Nanobody variants against a dTTP/UTP pyrophosphatase

The target is a dTTP/UTP pyrophosphatase from Erysipelotrichaceae.

Target sequence: MKLILASRSPRRKQLLSSLGYEFIVDPSASNEIFDKNLPLDEALEQVALDKAEEVAGRHPEDVVLAADTIVLIDGKILGKPEDTDAAIEMLKSLSDHMHKVKTGIAIIYKDYKQTKVVTSDVHFRKLSIEEIEQYAATGSPLDKAGGYGIQEVDFAKRVDGSFSNVIGLPLHITARMLQDIQNDPEVMF

Starting nanobody, numbered sequentially rather than by an antibody scheme: AVQLQASGGGFVQPGGSLRLSCAASGFTIGNSYLGWFRQAPGKEREFVSSIDGFLGTTNYADSVKGRFTISRDNSKNTVYLQMNSLRAEDTATYYCAKTYGLDSGSGATYWGQGTQVTVSS

Predicted starting complex, target first:
């Protein structure tokens, strides 16, 4: 029996490792298409669950952990910017505003399935155009929802809730979910 | 304003040790990536070591691995570089920086002023 991380995110791998778990990475290929008929949190949970179910299909005797993270400002989901100019515009929209980071988490072991949504509020200080352009020019925003990595910048004046959630995986809740499944004496990883 | 104050440089014989300190203000090192870089006269600035202030994960250039140790004290908002078994080729101005990541190619958001390390008989 093994723990499988269904994500290619280097940040999630590092975060999960920090909890002391040994695990195998087997990324999901599932599309991140939200069901418009569901409330957002339920849609996010379903996306995480779909990723976990895909990977559980090829790891039927193992514990599978999947996650999906979104950035929201004024009710709009911000994805990864397509180029440097899009990154600049995205960071301008986040400047001097609060936005939400939400992560859906899913754990599957055989017939056992559990999901959670964790929300953090991130408050950006007012950003100068110069620092926005400097950061965007690194290219680092292009692979990140919301166009930023929280540890790469000093843009946040305040984070309410889990900081690791803003990085990519809420450590406290993830640890509790894994501990809950390990209360079964057949589950050892 | 963001500030990084590097200190602890000096003269040391080959085989000796020094401990560099980098006190940060204007941001929290526990939420950041930090690194040490060095520049010898006539050479480009090169990566030495980095640390994830949140997780404590570290990275090192091959040339210093096993001899240098990066660490942090989040309560003092300070990063350290313990340099042991120093060699003449370690002679350089050492800079601490807030970086975009752990990788040697990640680059830096902000640079501190340097501290001179001279290894000579």
């Amino acid at each position: 029996m093994k723990l499988i991380l269904a994500s290619r995110s280097p940040r999630r791998k590092q975060l999960l490792s920090s909890l002391g778990y040994e695990f195998i990475v087997d990324p999901s290929a599932s599309n991140e298409i939200f069901d418009k008929n569901l409330p957002l949190d339920e849609a996010l949970e379903q996306v995480a669950l779909d990723k976990a179910e895909e990977v559980a299909g090829r790891h039927p005797e193992d514990v599978v952990l999947a996650a999906d993270t979104i950035v929201l400002i004024d009710g709009k989901i911000l994805g990864k910017p397509e180029d440097t100019d899009a990154a600049i515009e995205m960071l301008k929209s986040l400047s001097d505003h609060m936005h939400k980071v939400k992560t859906g988490i899913a754990i599957i072991y055989k017939d056992y399935k559990q999901t959670k949504v964790v929300t953090s509020d991130v408050h950006f200080r007012k950003l100068s155009i110069e620092e926005i352009e400097q950061y965007a020019a690194t290219g680092s925003p292009l692979d990140k929802a919301g166009g930023y990595g929280i540890q790469e910048v000093d843009f946040a004046k305040r984070v309410d809730g889990s900081f690791s959630n803003v990085i990519g995986l809420p450590l406290h809740i993830t640890a509790r979910m894994l501990q809950d499944i390990q209360n079964d004496p057949e589950v050892m990883f | 304003a963001v500030q990084l104050q590097a200190s602890g440089g000096g003269f040391v014989q080959p085989g000796g040790s020094l401990r560099l300190s980098c006190a940060a203000s204007g941001f929290t090192i526990g939420n950041s990536y930090l690194g040490w870089f060095r520049q010898a006269p006539g050479k480009e600035r090169e990566f030495v070591s980095s640390i994830d202030g949140f997780l404590g994960t570290t990275n090192y250039a091959d040339s210093v691995k096993g001899r240098f140790t990066i660490s942090r004290d989040n309560s003092k908002n300070t990063v350290y570089l313990q340099m042991n078994s120093l060699r003449a080729e370690d002679t350089a101005t050492y800079y601490c920086a807030k970086t975009y990541g752990l990788d040697s190619g990640s680059g830096a958001t902000y640079w501190g002023q340097g501290t001179q390390v001279t290894v000579s008989s």

All structures and binding effects described here come from computed models of the complex, not from measurements.

Round 1 makes the edit N31L in the binder's CDR1, and computed binding goes down. N31 rests against target F163, whereas the leucine variant cannot be placed reliably on the target. A hydrophobic side chain might seem a natural partner for that ring, but the parent sequence, the best design so far, keeps asparagine.

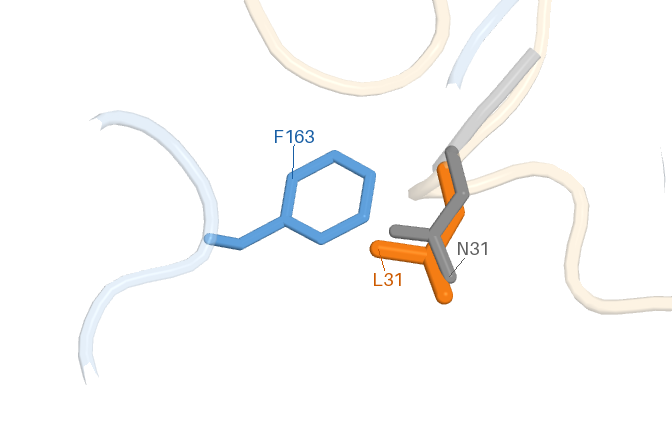
N31L beside target F163, with the old side chain in gray, the new one in orange and target residues in blue. Only one of the repeated predictions is pictured each time, with dashes for its possible hydrogen bonds; the text counts only contacts that most of the models share.

Round 2 tries Y33T, also in CDR1, which ranks lower and is dropped. Binder Y33 hydrogen-bonds to target Q151 and lies against both Q151 and E152. With threonine the binding geometry is uncertain, possibly because the short side chain cannot reach this helical patch.

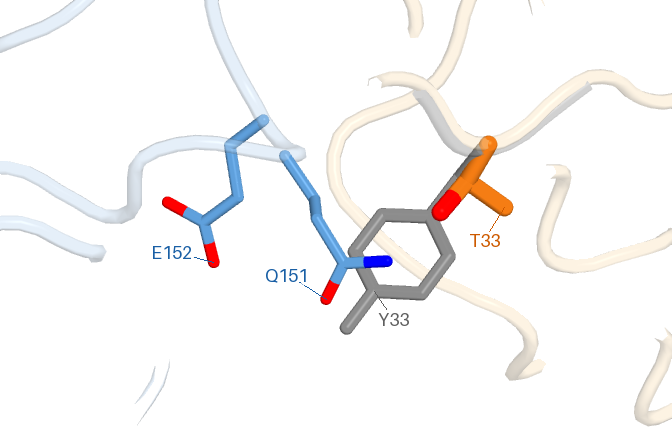
Y33T, overlaid on the earlier design's pose, with target Q151 and E152.

Round 3 introduces N31F, which is predicted to diminish binding. Phenylalanine could in principle stack with target F163, the residue that N31 touches, but no dependable arrangement of the complex emerges. Asparagine stays.

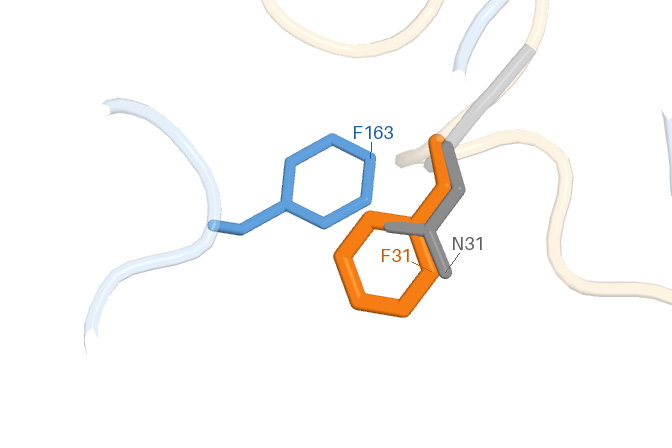
N31F shown with target F163.

In round 4, N31I ranks about level with the parent sequence. Isoleucine keeps the contact with target F163, so this position does not strictly need an amide. The contacts do not explain why isoleucine is tolerated when leucine is not. The edit is not carried forward.

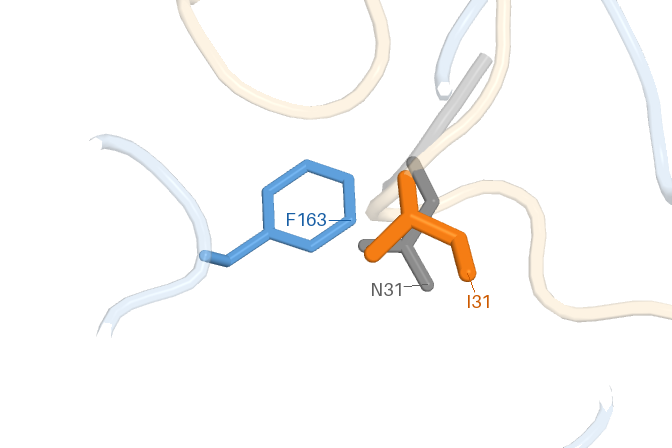
N31I next to target F163.

Round 5 places F54K in CDR2, and the variant is expected to be a weaker binder. Binder F54 sits against target F163, S164 and I167, a largely hydrophobic helical surface. The lysine variant has no well-defined placement, plausibly because a flexible, charged side chain suits that surface poorly. It is set aside.

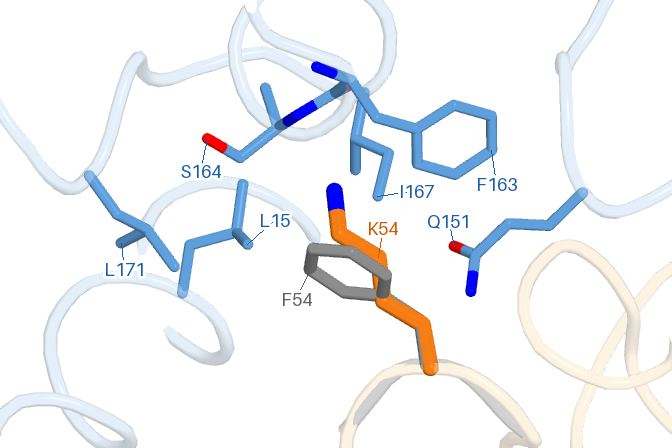
F54K, superimposed on the earlier design's pose, among target L15, Q151, F163, S164, I167 and L171.

Round 6 makes F54Y, and computed binding goes up sharply. Tyrosine meets the same target residues as phenylalanine: F163, S164 and I167. It preserves the aromatic ring and adds a hydroxyl, but no new hydrogen bond appears, so the contacts leave the size of the gain unexplained. F54Y enters the parent sequence.

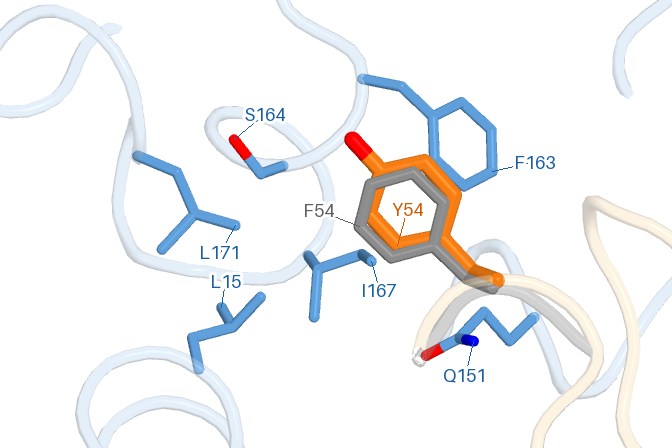
F54Y with target F163, S164, I167 and their neighbors.

Round 7 follows with Y54V, which ranks far lower. The tyrosine's contacts with target F163, S164 and I167 give way to a complex too uncertain to interpret. Since valine is hydrophobic but small, the result suggests that this site needs the reach and flat face of a ring. Y54 is retained.

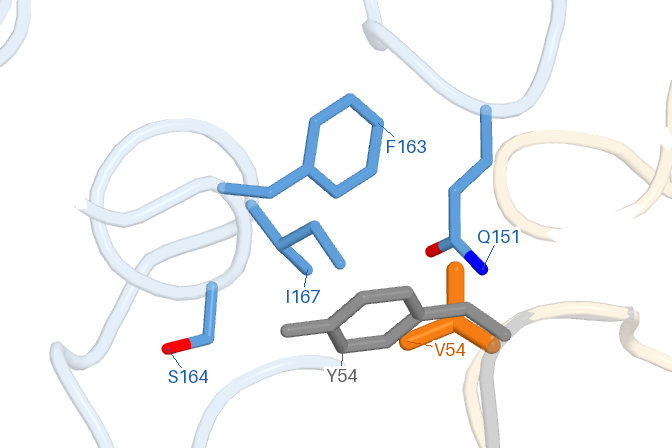
Y54V near target Q151, F163, S164 and I167.

Round 8 brings Y100N into CDR3, an edit expected to hurt binding. Binder Y100 lies against target Y135, T138 and E152, while asparagine keeps only E152. Binder T109 gains a contact with target Q134, but this apparently does not replace the surface the ring covered. The parent sequence is unchanged.

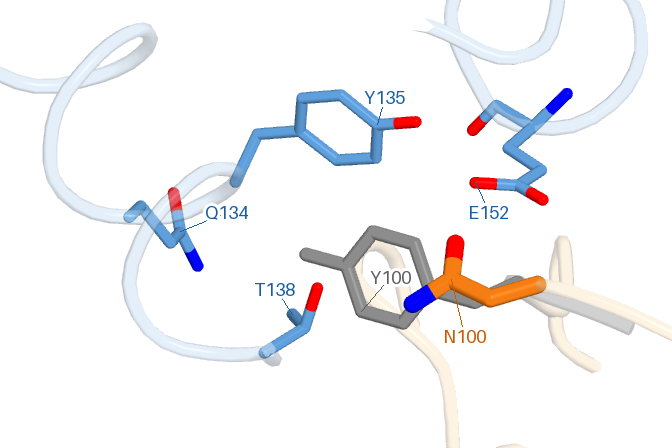
Y100N with target Q134, Y135, T138 and E152.

In round 9, the CDR3 edit T109A is predicted to boost binding. Binder T109 hydrogen-bonds to the backbone of target E152 in the starting design, but in the current parent sequence it only grazes Q134 and E152. Alanine just brushes Q134. Trimming a polar group that does little may let the loop settle, although no new contact accounts for the gain. T109A is carried forward with F54Y.

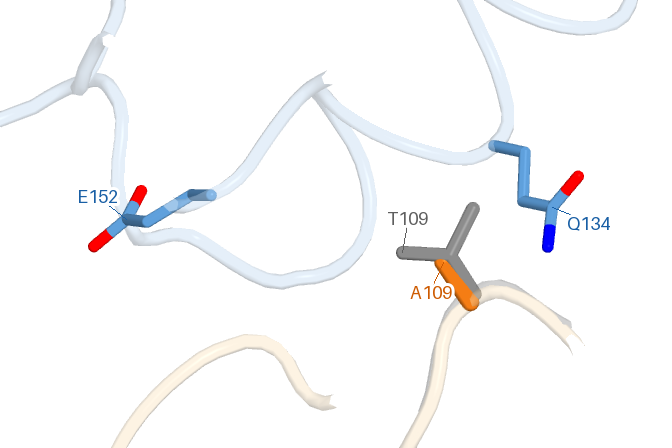
T109A beside target Q134 and E152.

Round 10 tests Y33W, and computed binding goes down. Tryptophan touches target Q151 and E152 but lacks the tyrosine's hydrogen bond to Q151. Binder K98 also loses its bond to the Q151 backbone, and binder Y110 loses both its hydrogen bond and its packing with target D154. The larger ring may be shifting CDR3 out of position. Y33 stays.

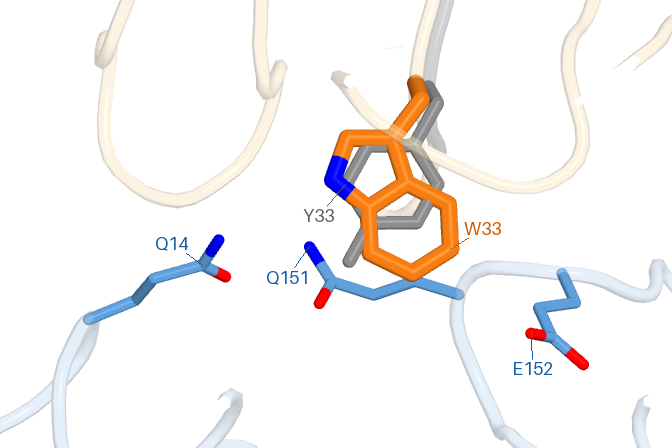
Y33W shown with target Q14, Q151 and E152.

Round 11 combines CDR1 and CDR2 edits in I29V+L55F, and the pair ranks higher. Binder position 29 makes no consistent target contact with either side chain, while F55, like L55, rests on target Q14 and L15. Elsewhere, binder K98 gains contact with target V153, the binder's A108 backbone hydrogen-bonds to target Q134, and binder Y110 bonds to target R125. In exchange, binder Y33 loses its bond to target Q151, and binder Y54 its contact with target S164. A broader ring at 55 may cover the helix better, but neither edit is tested alone, so the credit stays with the pair. Both join the parent sequence.

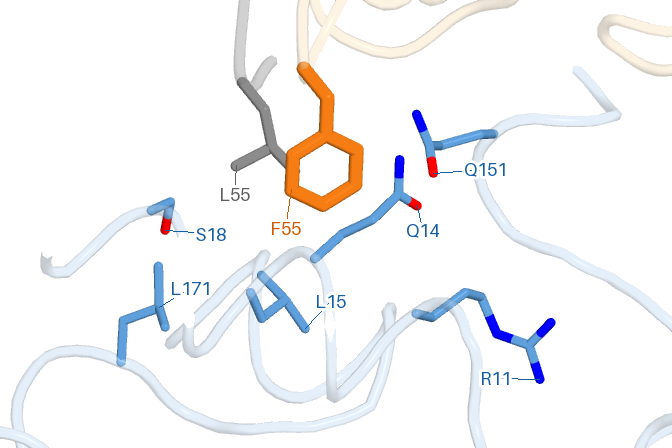
L55F among target R11, Q14, L15, S18, Q151 and L171.

Round 12 makes N31D, which is expected to give a weaker binder. Aspartate still touches target F163, and binder Y33 regains its hydrogen bond to target Q151, but binder Y110 loses its bond to target R125. That loss, or the cost of a negative charge beside an aromatic face, may be responsible. N31 is kept.

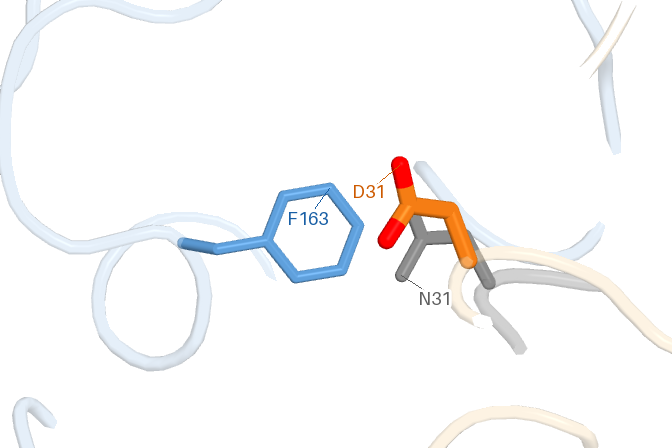
N31D alongside target F163.

In round 13, F55Q is predicted to diminish binding greatly. Glutamine still lies against target Q14 and L15, and binder Y54 recovers its contact with target S164. However, the hydrogen bonds from binder A108 to target Q134 and from binder Y110 to target R125 disappear. A polar amide probably covers L15 less well than a ring does, and may change how the whole nanobody sits. F55 remains.

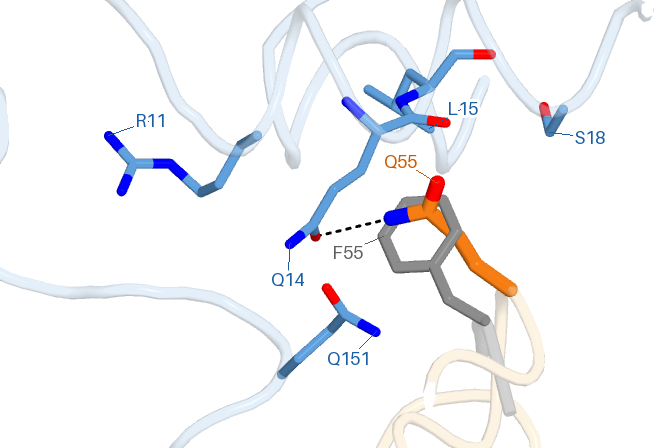
F55Q with target R11, Q14, L15, S18 and Q151.

Round 14 tries Y100L, and computed binding goes down steeply. In the parent sequence, Y100 now hydrogen-bonds to target Q134 and lies against Y135 and T138. The leucine variant yields no trustworthy placement and is dropped. Together with Y100N, this suggests that neither a small polar group nor aliphatic bulk can stand in for tyrosine.

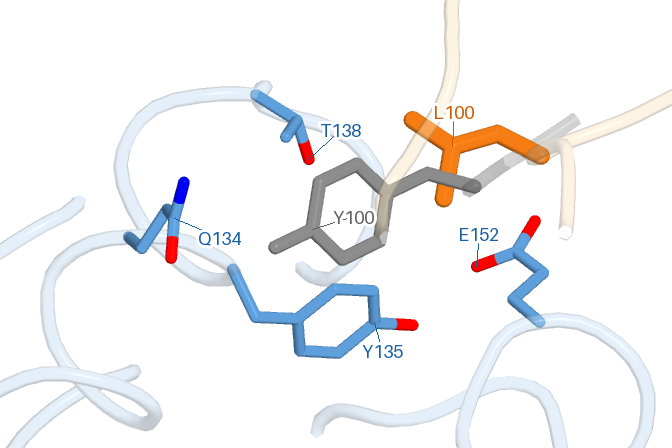
Y100L near target Q134, Y135, T138 and E152.

Round 15 introduces G26A in CDR1, and predicted binding is essentially unchanged. Neither glycine nor alanine has a persistent contact with the target, consistent with a methyl group added away from the interface. The parent sequence keeps glycine.

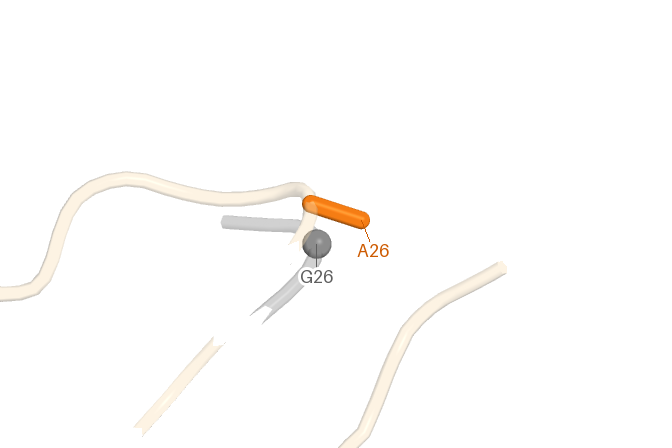
G26A, with no target residue close enough to be drawn.

Round 16 makes D52T in CDR2, which ranks far lower and is not adopted. Binder D52 hydrogen-bonds to target Q151, while the threonine variant's position on the target is unresolved. Threonine can form hydrogen bonds too, but it may lack the reach or charge that lets the carboxylate engage this glutamine.

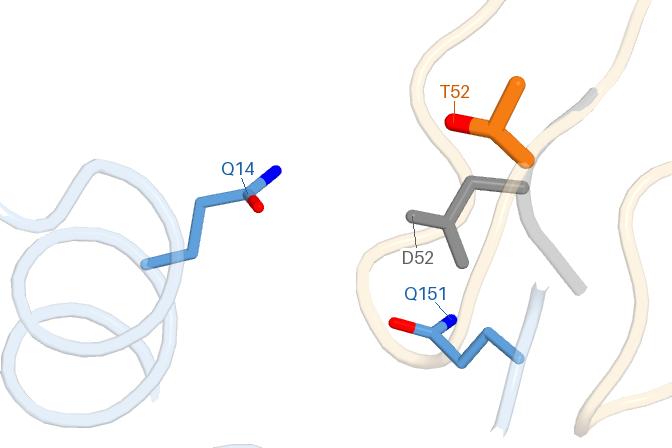
D52T, overlaid on the earlier design's pose, with target Q14 and Q151.

The best design of the series carries I29V+F54Y+L55F+T109A. It ranks far higher than the starting nanobody, and its interface is predicted with confidence.

Final sequence: AVQLQASGGGFVQPGGSLRLSCAASGFTVGNSYLGWFRQAPGKEREFVSSIDGYFGTTNYADSVKGRFTISRDNSKNTVYLQMNSLRAEDTATYYCAKTYGLDSGSGAAYWGQGTQVTVSS

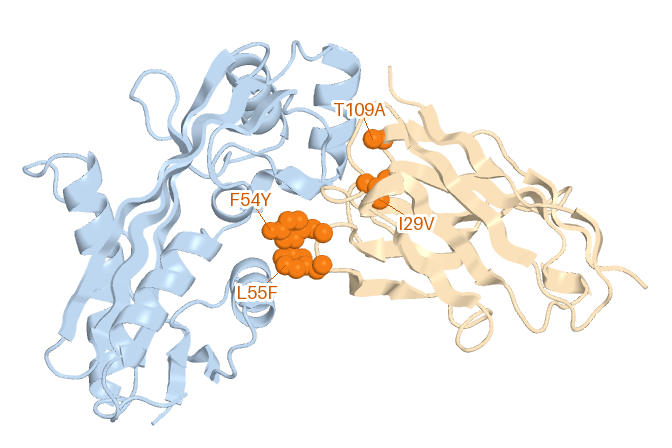
The whole final complex, with the target in pale blue, the binder in pale orange and the side chains that differ from the start as orange spheres.

Against this target, the predictions favor neighboring aromatic residues in the binder's CDR2: tyrosine at 54 against target F163 and I167, and phenylalanine at 55 against target Q14 and L15, although the advantage of F55 over leucine is seen only together with I29V. They also favor aspartate at binder position 52 for its hydrogen bond to target Q151, and tyrosine at 33 against target Q151 and E152. Binder position 31 accepts asparagine or isoleucine beside target F163.

In CDR3, the models prefer tyrosine at 100, where it bonds to target Q134 and covers Y135 and T138, and alanine over threonine at 109. Binder K98 engages the target's E152 backbone, V153 and D154, the binder's A108 backbone bonds to target Q134, and binder Y110 bonds to target R125 and D154. These last three positions are never varied, so their best side chains remain open.

The predictions argue against trading the binder's rings at 33, 54, 55 or 100 for the non-aromatic side chains tried, enlarging 33 to tryptophan, replacing D52 with threonine, or putting leucine, phenylalanine or aspartate at 31.